The target was the HPt (histidine-containing phosphotransfer) domain-containing protein from Pseudodesulfovibrio indicus.

Target sequence: MTDQFNPSAPGEGASGFDADAAREDMGLSDEEFALLAGRAREEIAARLEAVRQGFRESDLPGVALNSHTIKSVAASLGAEGVRRVAERLELCAREGDADRCSRHLPSMEGEAGWLLKVLGRL

Starting nanobody (VHH), numbered sequentially along the chain: QVQLQESGGGLVQAGGSLRLSCAASGNTDDTGLMGWYRQAPGKEREFVAAIYRNGAAIYADSVKGRFTISRDNAKNTVYLQMNSLKPEDTAVYYCASGFGAYWGQGTQVTVSS

Here is the predicted structure of the unmutated complex.
Amino acid sequence: MTDQFNPSAPGEGASGFDADAAREDMGLSDEEFALLAGRAREEIAARLEAVRQGFRESDLPGVALNSHTIKSVAASLGAEGVRRVAERLELCAREGDADRCSRHLPSMEGEAGWLLKVLGRL
Amino acid sequence: QVQLQESGGGLVQAGGSLRLSCAASGNTDDTGLMGWYRQAPGKEREFVAAIYRNGAAIYADSVKGRFTISRDNAKNTVYLQMNSLKPEDTAVYYCASGFGAYWGQGTQVTVSS
Repeated sequence: MTDQFNPSAPGEGASGFDADAAREDMGLSDEEFALLAGRAREEIAARLEAVRQGFRESDLPGVALNSHTIKSVAASLGAEGVRRVAERLELCAREGDADRCSRHLPSMEGEAGWLLKVLGRL
Repeated sequence: QVQLQESGGGLVQAGGSLRLSCAASGNTDDTGLMGWYRQAPGKEREFVAAIYRNGAAIYADSVKGRFTISRDNAKNTVYLQMNSLKPEDTAVYYCASGFGAYWGQGTQVTVSS
């Protein structure tokens, strides 16, 4: 196990993302938040696919760039689980060890996949 | 860790236009979603517009068609073009980042009839 908080992809509750709380904190109506969440969902999905492609092509700068974007979008929603794994992947990609970096991909898939499901239900 | 500085507010007649700017400095990780809120005297702060780094934008119904949000990622700056202004748009306008974790100090917009 990694630390008690994230040895593997954390469970859905461990990520701490609460869509209703995010909406209230942003001062948005349900319709406004659904639009914002939909655009966040599209961006994260596209960037996650770009991360996968970066690993397939050994394009670590591309992995870093796309992970940075996922980190930024997740931070804007308060989605700390995704923000954290995206930051880890971004930093690892900048270090240049593709095999070690690719071992972070399952955590990113788990956290981002869960967030995409939550955002998709809005 | 992000600092936000608004500018561009002022006094304008109804039907007029203003352009607000918000420059972000410091840790730009928190600028993935930036936006504008406003607060009129005696009222709660309300959402105006927001824009993602990729340019995707959303607007409150009350400003749709009159206001346009845009951003220049190289400058970490967000703009709010406000056209066809109404007295009801009178408020302090705040730039926000990080789903409301970071706020500027606000810029006054006053629309006279």

All structures and binding outcomes here were predicted by modeling, and none was measured.

## Variant 1: I58M and F99L

The I58M/F99L variant was predicted to bind less strongly than the template, which at this point was the starting nanobody. In CDR2, Ile58 had packed against the target's Leu35 and Leu36, while Phe99 in CDR3 lay on the target's Met26. Both replacements were hydrophobic but differently shaped, and the model could not place the variant reliably. Either could have been responsible.

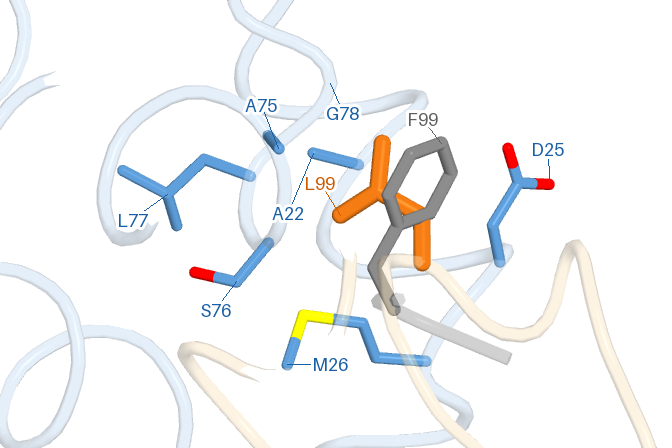
F99L near the target's Met26 and Ser76, with the old side chain in gray, the new one in orange and target residues in blue. Throughout, dashed lines are the polar contacts of just the one model drawn; only those that persist from model to model count as bonds in the text.

## Variant 2: T31S

T31S gave a predicted loss of affinity. Thr31 in CDR1 had no consistent contact with the target, yet removing its methyl group left the binding pose uncertain. The contacts did not explain this result.

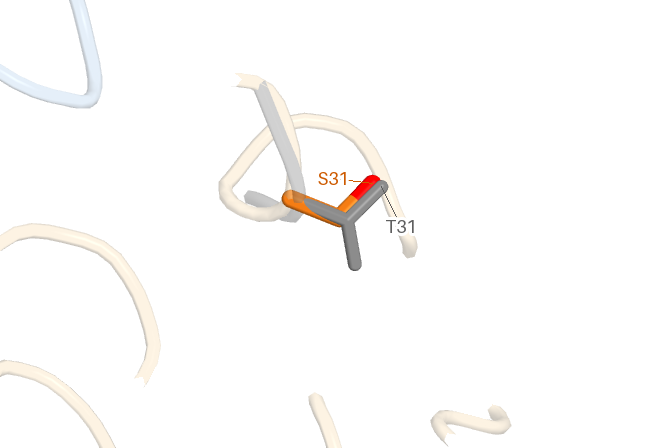
T31S overlaid on the template's pose, with no target residue near enough to draw.

## Variant 3: D29S

Under D29S, modeled binding was worse. Asp29 in CDR1 had packed against the target's Lys71, formed a salt bridge with it and made a backbone hydrogen bond to Ser72, although it also sat near the negatively charged Glu87. No dependable pose emerged with serine. Being neutral, it could not keep the salt bridge, which may have mattered in this template.

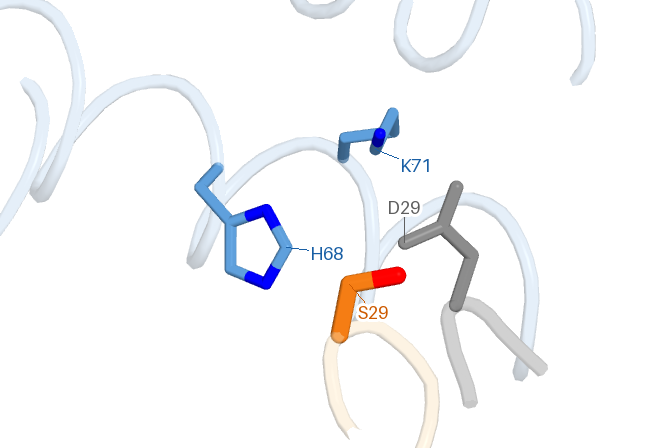
D29S beside the target's His68 and Lys71.

## Variant 4: L33S and Y59N

Following L33S and Y59N, the target was expected to be bound less well than by the template. Leu33 in CDR1 had rested against the target's Leu36 and Ser76, whereas Tyr59 in CDR2 had no regular partner. The variant's placement was uncertain. Losing leucine's hydrophobic surface seemed the likelier cause, though the replacements were not separated.

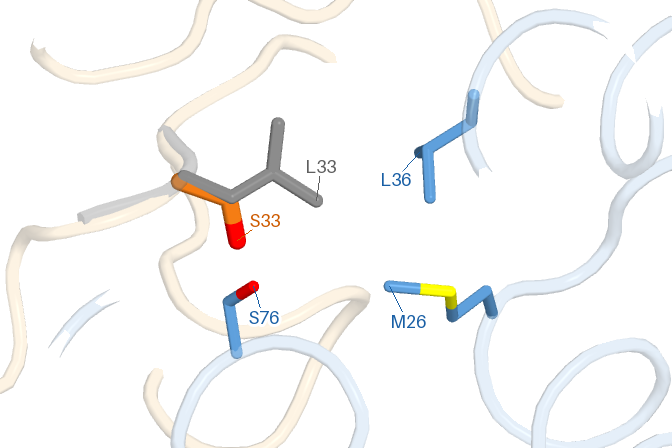
L33S overlaid on the template's pose, near the target's Met26, Leu36 and Ser76.

## Variant 5: L33R and N54Q

The L33R/N54Q variant also bound more weakly than the template in the prediction. Arginine put a charge where Leu33 had met the target's Leu36. Glutamine lengthened Asn54, a CDR2 residue that had hydrogen bonded to the target's Glu43. Either might have spoiled the fit, and there was no trustworthy pose to tell them apart.

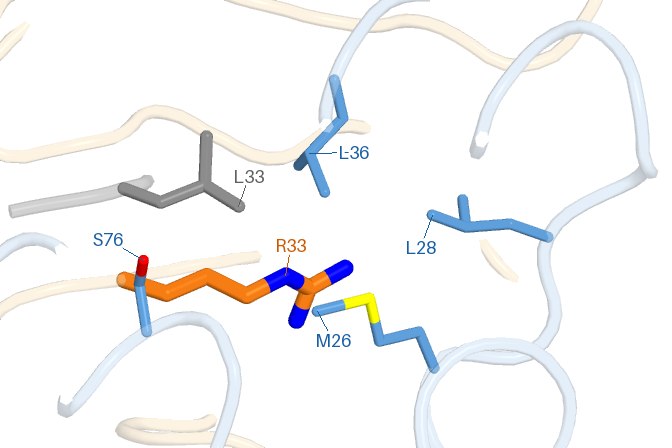
L33R among the target's Met26, Leu28, Leu36 and Ser76.

## Variant 6: F99Y

For F99Y, the result was a drop in predicted affinity. Adding a hydroxyl to the CDR3 ring that had covered the target's Met26 left the complex poorly defined. The site may have had little room for a larger side chain.

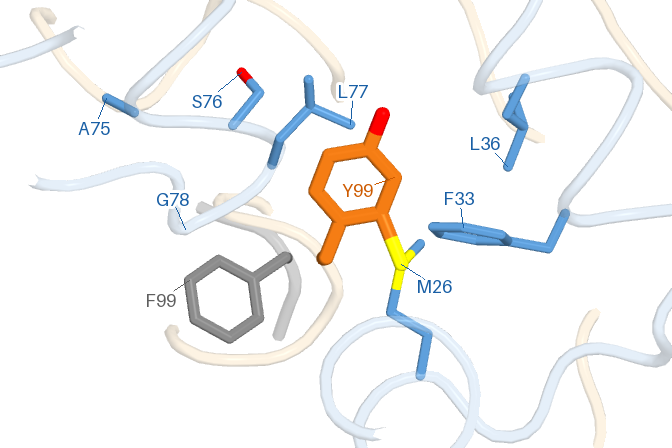
F99Y near the target's Met26, Ala75, Ser76 and Leu77.

## Variant 7: G32N and I58F

With G32N and I58F, computed binding worsened. Gly32 in CDR1 had only grazed the target's Ser72, and Ile58 had fitted against its Leu35 and Leu36. Both replacements added bulk, but the model settled on no clear arrangement, so this variant alone implicated neither in particular.

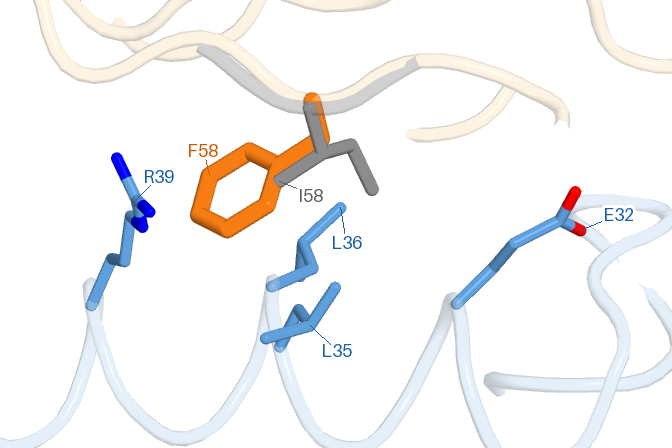
I58F overlaid on the template's pose, beside the target's Glu32, Leu35, Leu36 and Arg39.

## Variant 8: F99G

After F99G, the target was predicted to be bound far better than by the template. Phe99's packing on the target's Met26 gave way to a hydrogen bond between the backbones of Gly99 and the target's Ser76. In CDR2, Tyr52 gained contact with the target's Val73 and Ile58 with its Arg39, while Asn54 lost its hydrogen bond to Glu43.

Removing the side chain probably let CDR3 approach the target helix more closely, which leucine and tyrosine would not have allowed. This variant became the template.

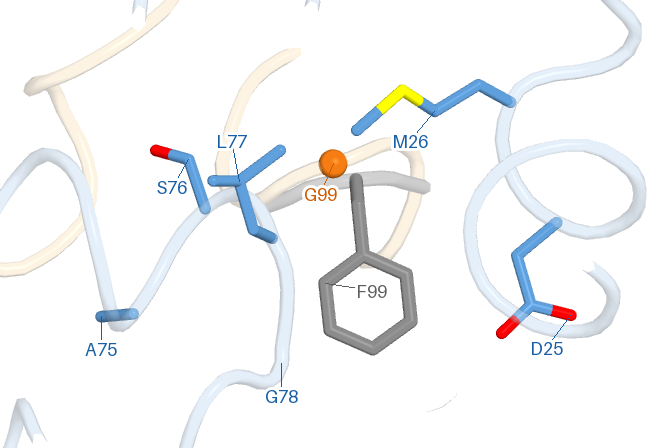
F99G near the target's Met26, Ala75 and Ser76.

## Variant 9: D29Y

The D29Y variant was modeled as binding far less strongly than the new template. Asp29 had still been paired with the target's Lys71, and with tyrosine the nanobody had no convincing placement. The ring removed the charge and may also have been too bulky for this spot.

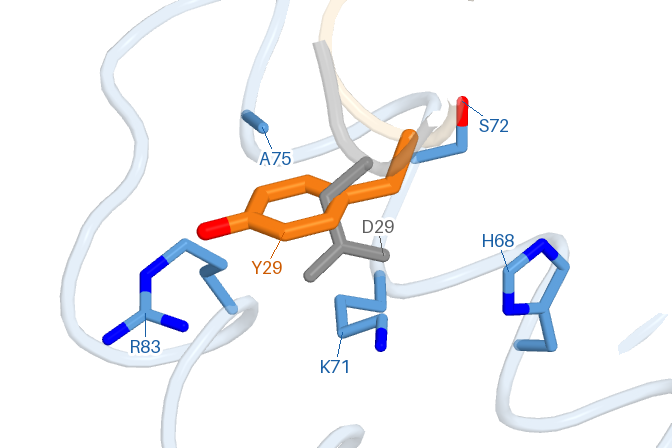
D29Y near the target's His68, Lys71, Ser72 and Arg83.

## Variant 10: D29S and G100A

D29S with G100A left predicted affinity about level with the template. Ser29 only brushed the target's His68, Lys71 and Ser72, giving up both the salt bridge and the unfavorable proximity to Glu87. In CDR3, Gly100 had skimmed the target's Asp25, and alanine added a faint contact with Met26. Ile58 lost its packing on the target's Arg39.

D29S had been costly in the starting design, so either the F99G background or Ala100 apparently made the salt bridge dispensable. Neither replacement was carried forward.

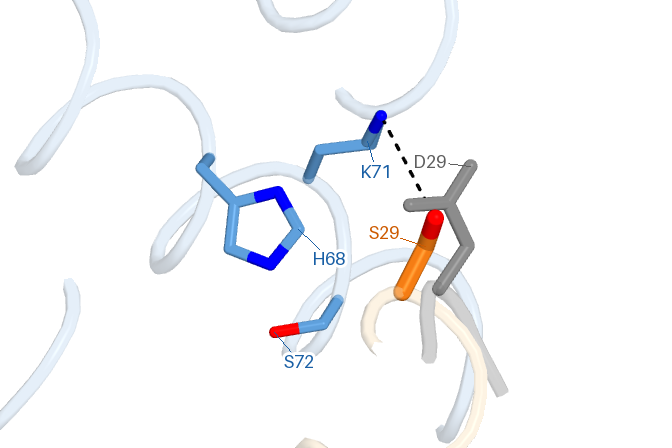
D29S beside the target's His68, Lys71 and Ser72.

## Variant 11: G32Q

Under G32Q, predicted binding was far better. Gly32 had made only glancing contact with the target's Ser72, Val73 and Ser76. Glutamine packed against Ser72 and Val73 and hydrogen bonded to Ser72, apparently filling a gap with a side chain suited to a partly polar surface.

Asn54 also regained its hydrogen bond to the target's Glu43. Tyr52 lost contact with the target's Val73, and Asp29 no longer packed on Lys71 or sat near Glu87. G32Q joined F99G in the template.

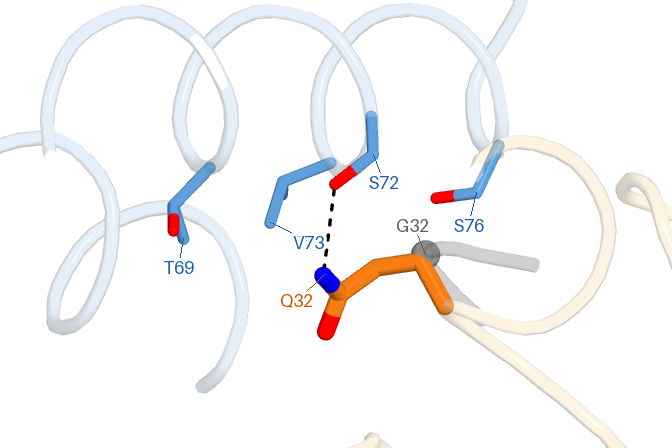
G32Q against the target's Thr69, Ser72, Val73 and Ser76.

## Variant 12: D29E and L33R

Following D29E and L33R, the target was expected to be bound far worse than by the template. Asp29 had by now a hydrogen bond to the target's His68 alongside the Lys71 salt bridge. Glutamate kept the charge but lengthened the side chain, while arginine again disturbed the site where Leu33 met the target's Leu36. No reliable pose resulted. Arg33 looked the harsher change, although it was not isolated.

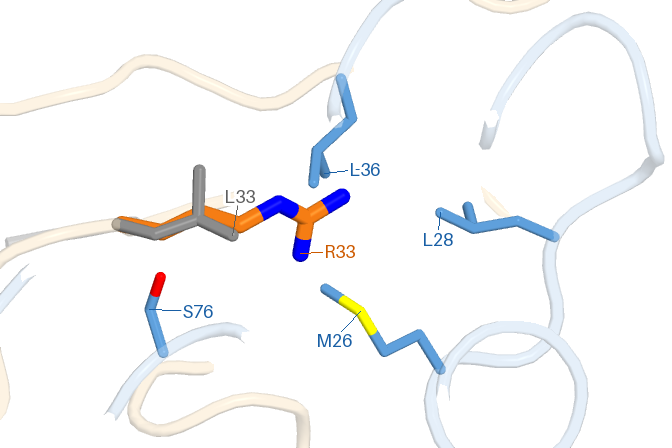
L33R overlaid on the template's pose, near the target's Met26, Leu28, Leu36 and Ser76.

## Variant 13: D29Q and L33E

The D29Q/L33E variant bound far more weakly than the template in the model. Glutamine removed the charge that had paired with the target's Lys71, and glutamate put an acid beside its Leu36. The complex was again unresolved. Every variant lacking Leu33 had fared worse, suggesting a need for hydrophobic packing there, but each carried a second replacement.

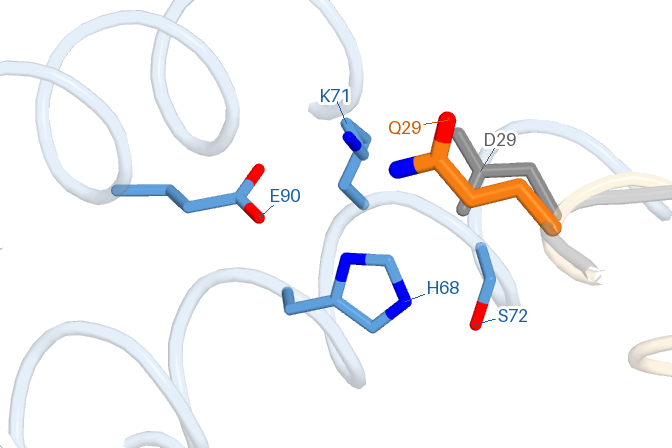
D29Q overlaid on the template's pose, near the target's His68, Lys71, Ser72 and Glu90.

## Variant 14: I58K

I58K brought a large predicted loss of affinity. Ile58 had packed on the target's Leu35 and Leu36, and the lysine variant could not be positioned with confidence. A long, charged side chain was presumably a poor match for those leucines, especially with the target's Arg39 nearby.

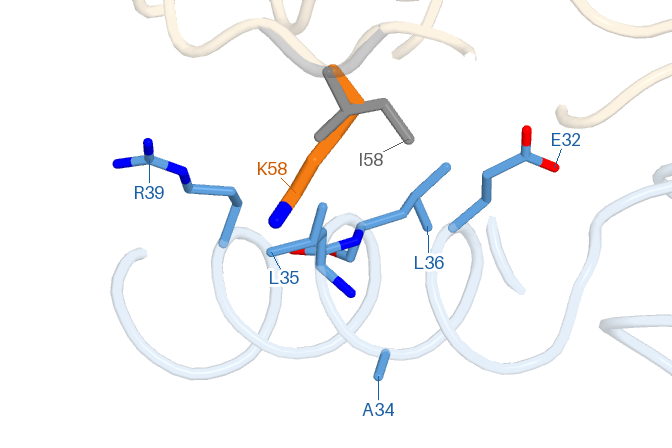
I58K overlaid on the template's pose, near the target's Glu32, Leu35, Leu36 and Arg39.

## Variant 15: Y52F and G98M

With Y52F and G98M, computed binding was better. Phe52 kept tyrosine's packing on the target's Leu36, Arg39 and Ala40 but lost the hydrogen bond to the Leu36 backbone. In CDR3, Gly98 had no steady partner, whereas Met98 reached the target's Met26. Asp29 lost its salt bridge to the target's Lys71.

The flexible methionine may have recovered hydrophobic contact that Phe99 once supplied, without crowding position 99. The gain could not be assigned to either replacement alone, and both entered the template.

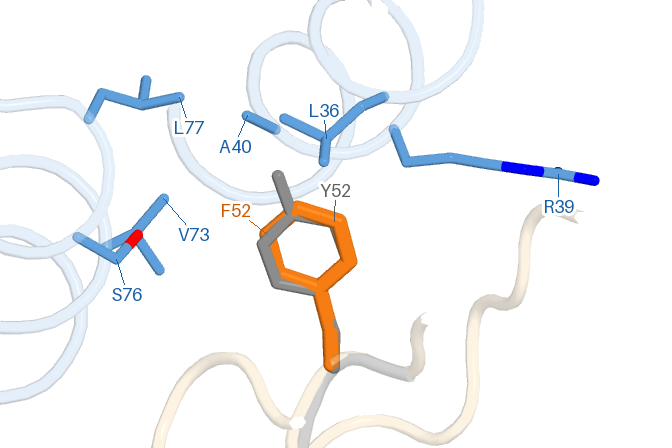
Y52F beside the target's Leu36, Arg39 and Ala40.

## Variant 16: Q32Y and G99P

After Q32Y and G99P, the target was predicted to be bound less well than by the template. Tyr32 kept the packing on the target's Ser72 and Val73 but hydrogen bonded to Glu43 instead of Ser72, and Asn54 stopped packing on Glu43. Gly99 had only lightly touched the target's Ala75 and Ser76 in this template, while proline packed on Met26 and Ser76.

The new contacts did not account for the decline. Proline's rigid backbone or tyrosine's competition with Asn54 might have contributed.

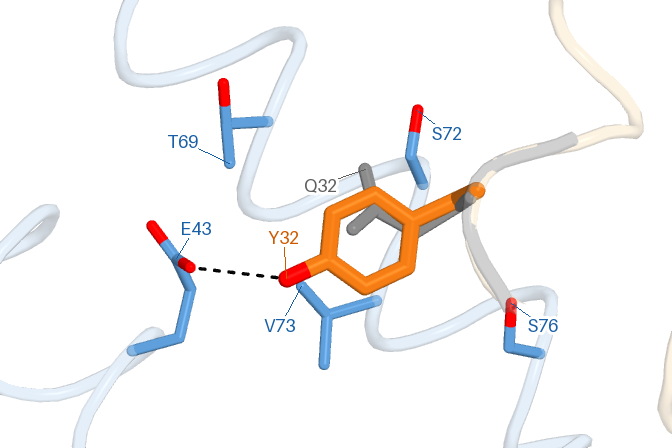
Q32Y near the target's Glu43, Ser72 and Val73.

## Variant 17: I58F

The I58F variant was predicted to bind far less strongly than the template. Phe58 kept isoleucine's contact with the target's Leu36 but lost Leu35. Other contacts went too: Gln32's hydrogen bond to the target's Ser72, Phe52's packing on its Leu36 and Asn54's packing on its Glu43. The ring probably shifted the nanobody, so hydrophobicity alone seemed insufficient here.

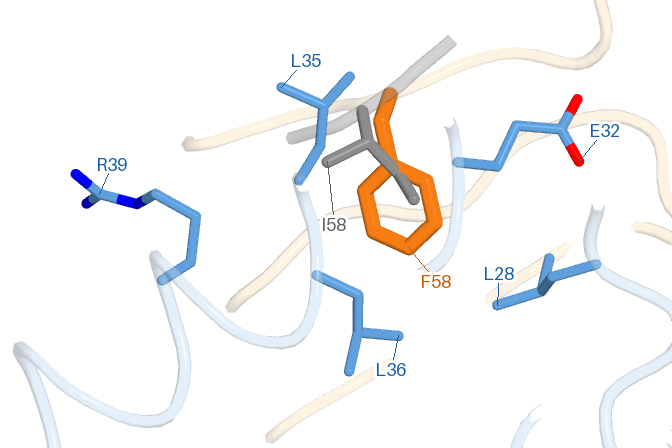
I58F beside the target's Leu28, Leu35, Leu36 and Arg39.

## Variant 18: I58T

I58T came out near parity in predicted affinity. Threonine traded isoleucine's packing on the target's Leu35 and Leu36 for light contact with those two, Glu32 and Arg39. The binder's neighboring Ala57 gained a backbone hydrogen bond to Arg39, which may have compensated. Threonine shares isoleucine's compact, beta-branched shape, unlike methionine, lysine or phenylalanine. The template kept Ile58.

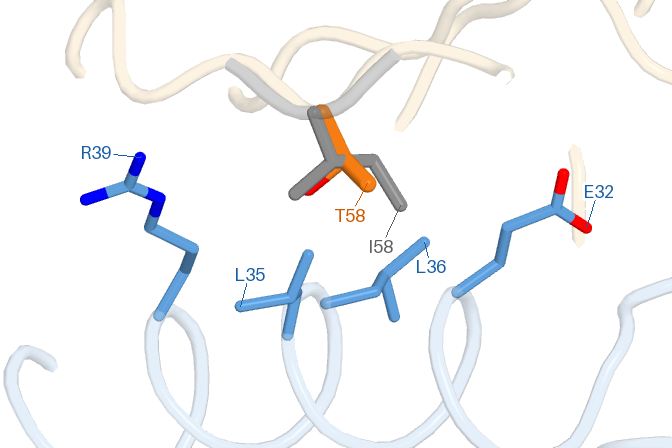
I58T near the target's Glu32, Leu35, Leu36 and Arg39.

## What the predictions favored

The best design was variant 15, carrying G32Q, Y52F, G98M and F99G. It had a confidently modeled interface and was predicted to bind far better than the starting nanobody.

Final sequence: QVQLQESGGGLVQAGGSLRLSCAASGNTDDTQLMGWYRQAPGKEREFVAAIFRNGAAIYADSVKGRFTISRDNAKNTVYLQMNSLKPEDTAVYYCASMGGAYWGQGTQVTVSS

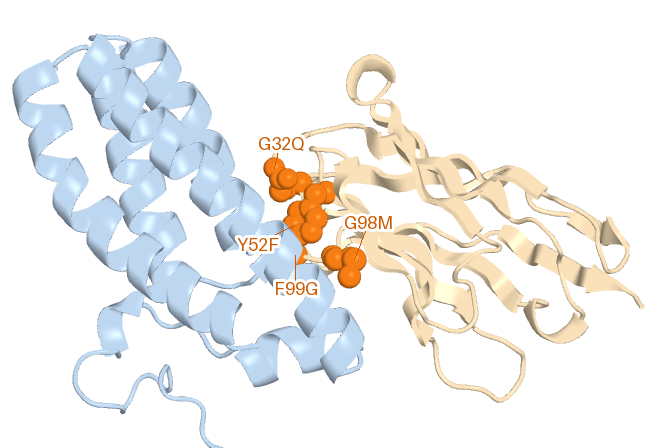
The final complex, with the target in pale blue, the binder in pale orange and the side chains that differ from the start as orange spheres.

The predictions favored hydrophobic cover around the target's Leu36, supplied by the binder's Leu33, Phe52 and Ile58, with Phe52 and Ala56 also lying against Arg39. Position 58 suited a compact, branched side chain. Nearby, Met98 and framework Tyr37 packed on the target's Met26, with Tyr37 also hydrogen bonding to its backbone. Framework Phe47 met the target's Leu28 and Glu32. Neither framework position was varied.

The polar contacts came from neutral amides, Gln32 at the target's Ser72 and Asn54 at its Glu43, and from Asp29 at its His68. The salt bridge to the target's Lys71 appeared optional in later templates. The two largest predicted gains came from adding glutamine at binder position 32 and removing the side chain at 99.

For this target, the models argued against bulk at binder positions 29 and 99 and against long, charged or aromatic residues at 58. Less directly, they also disfavored polar or charged replacements for Leu33.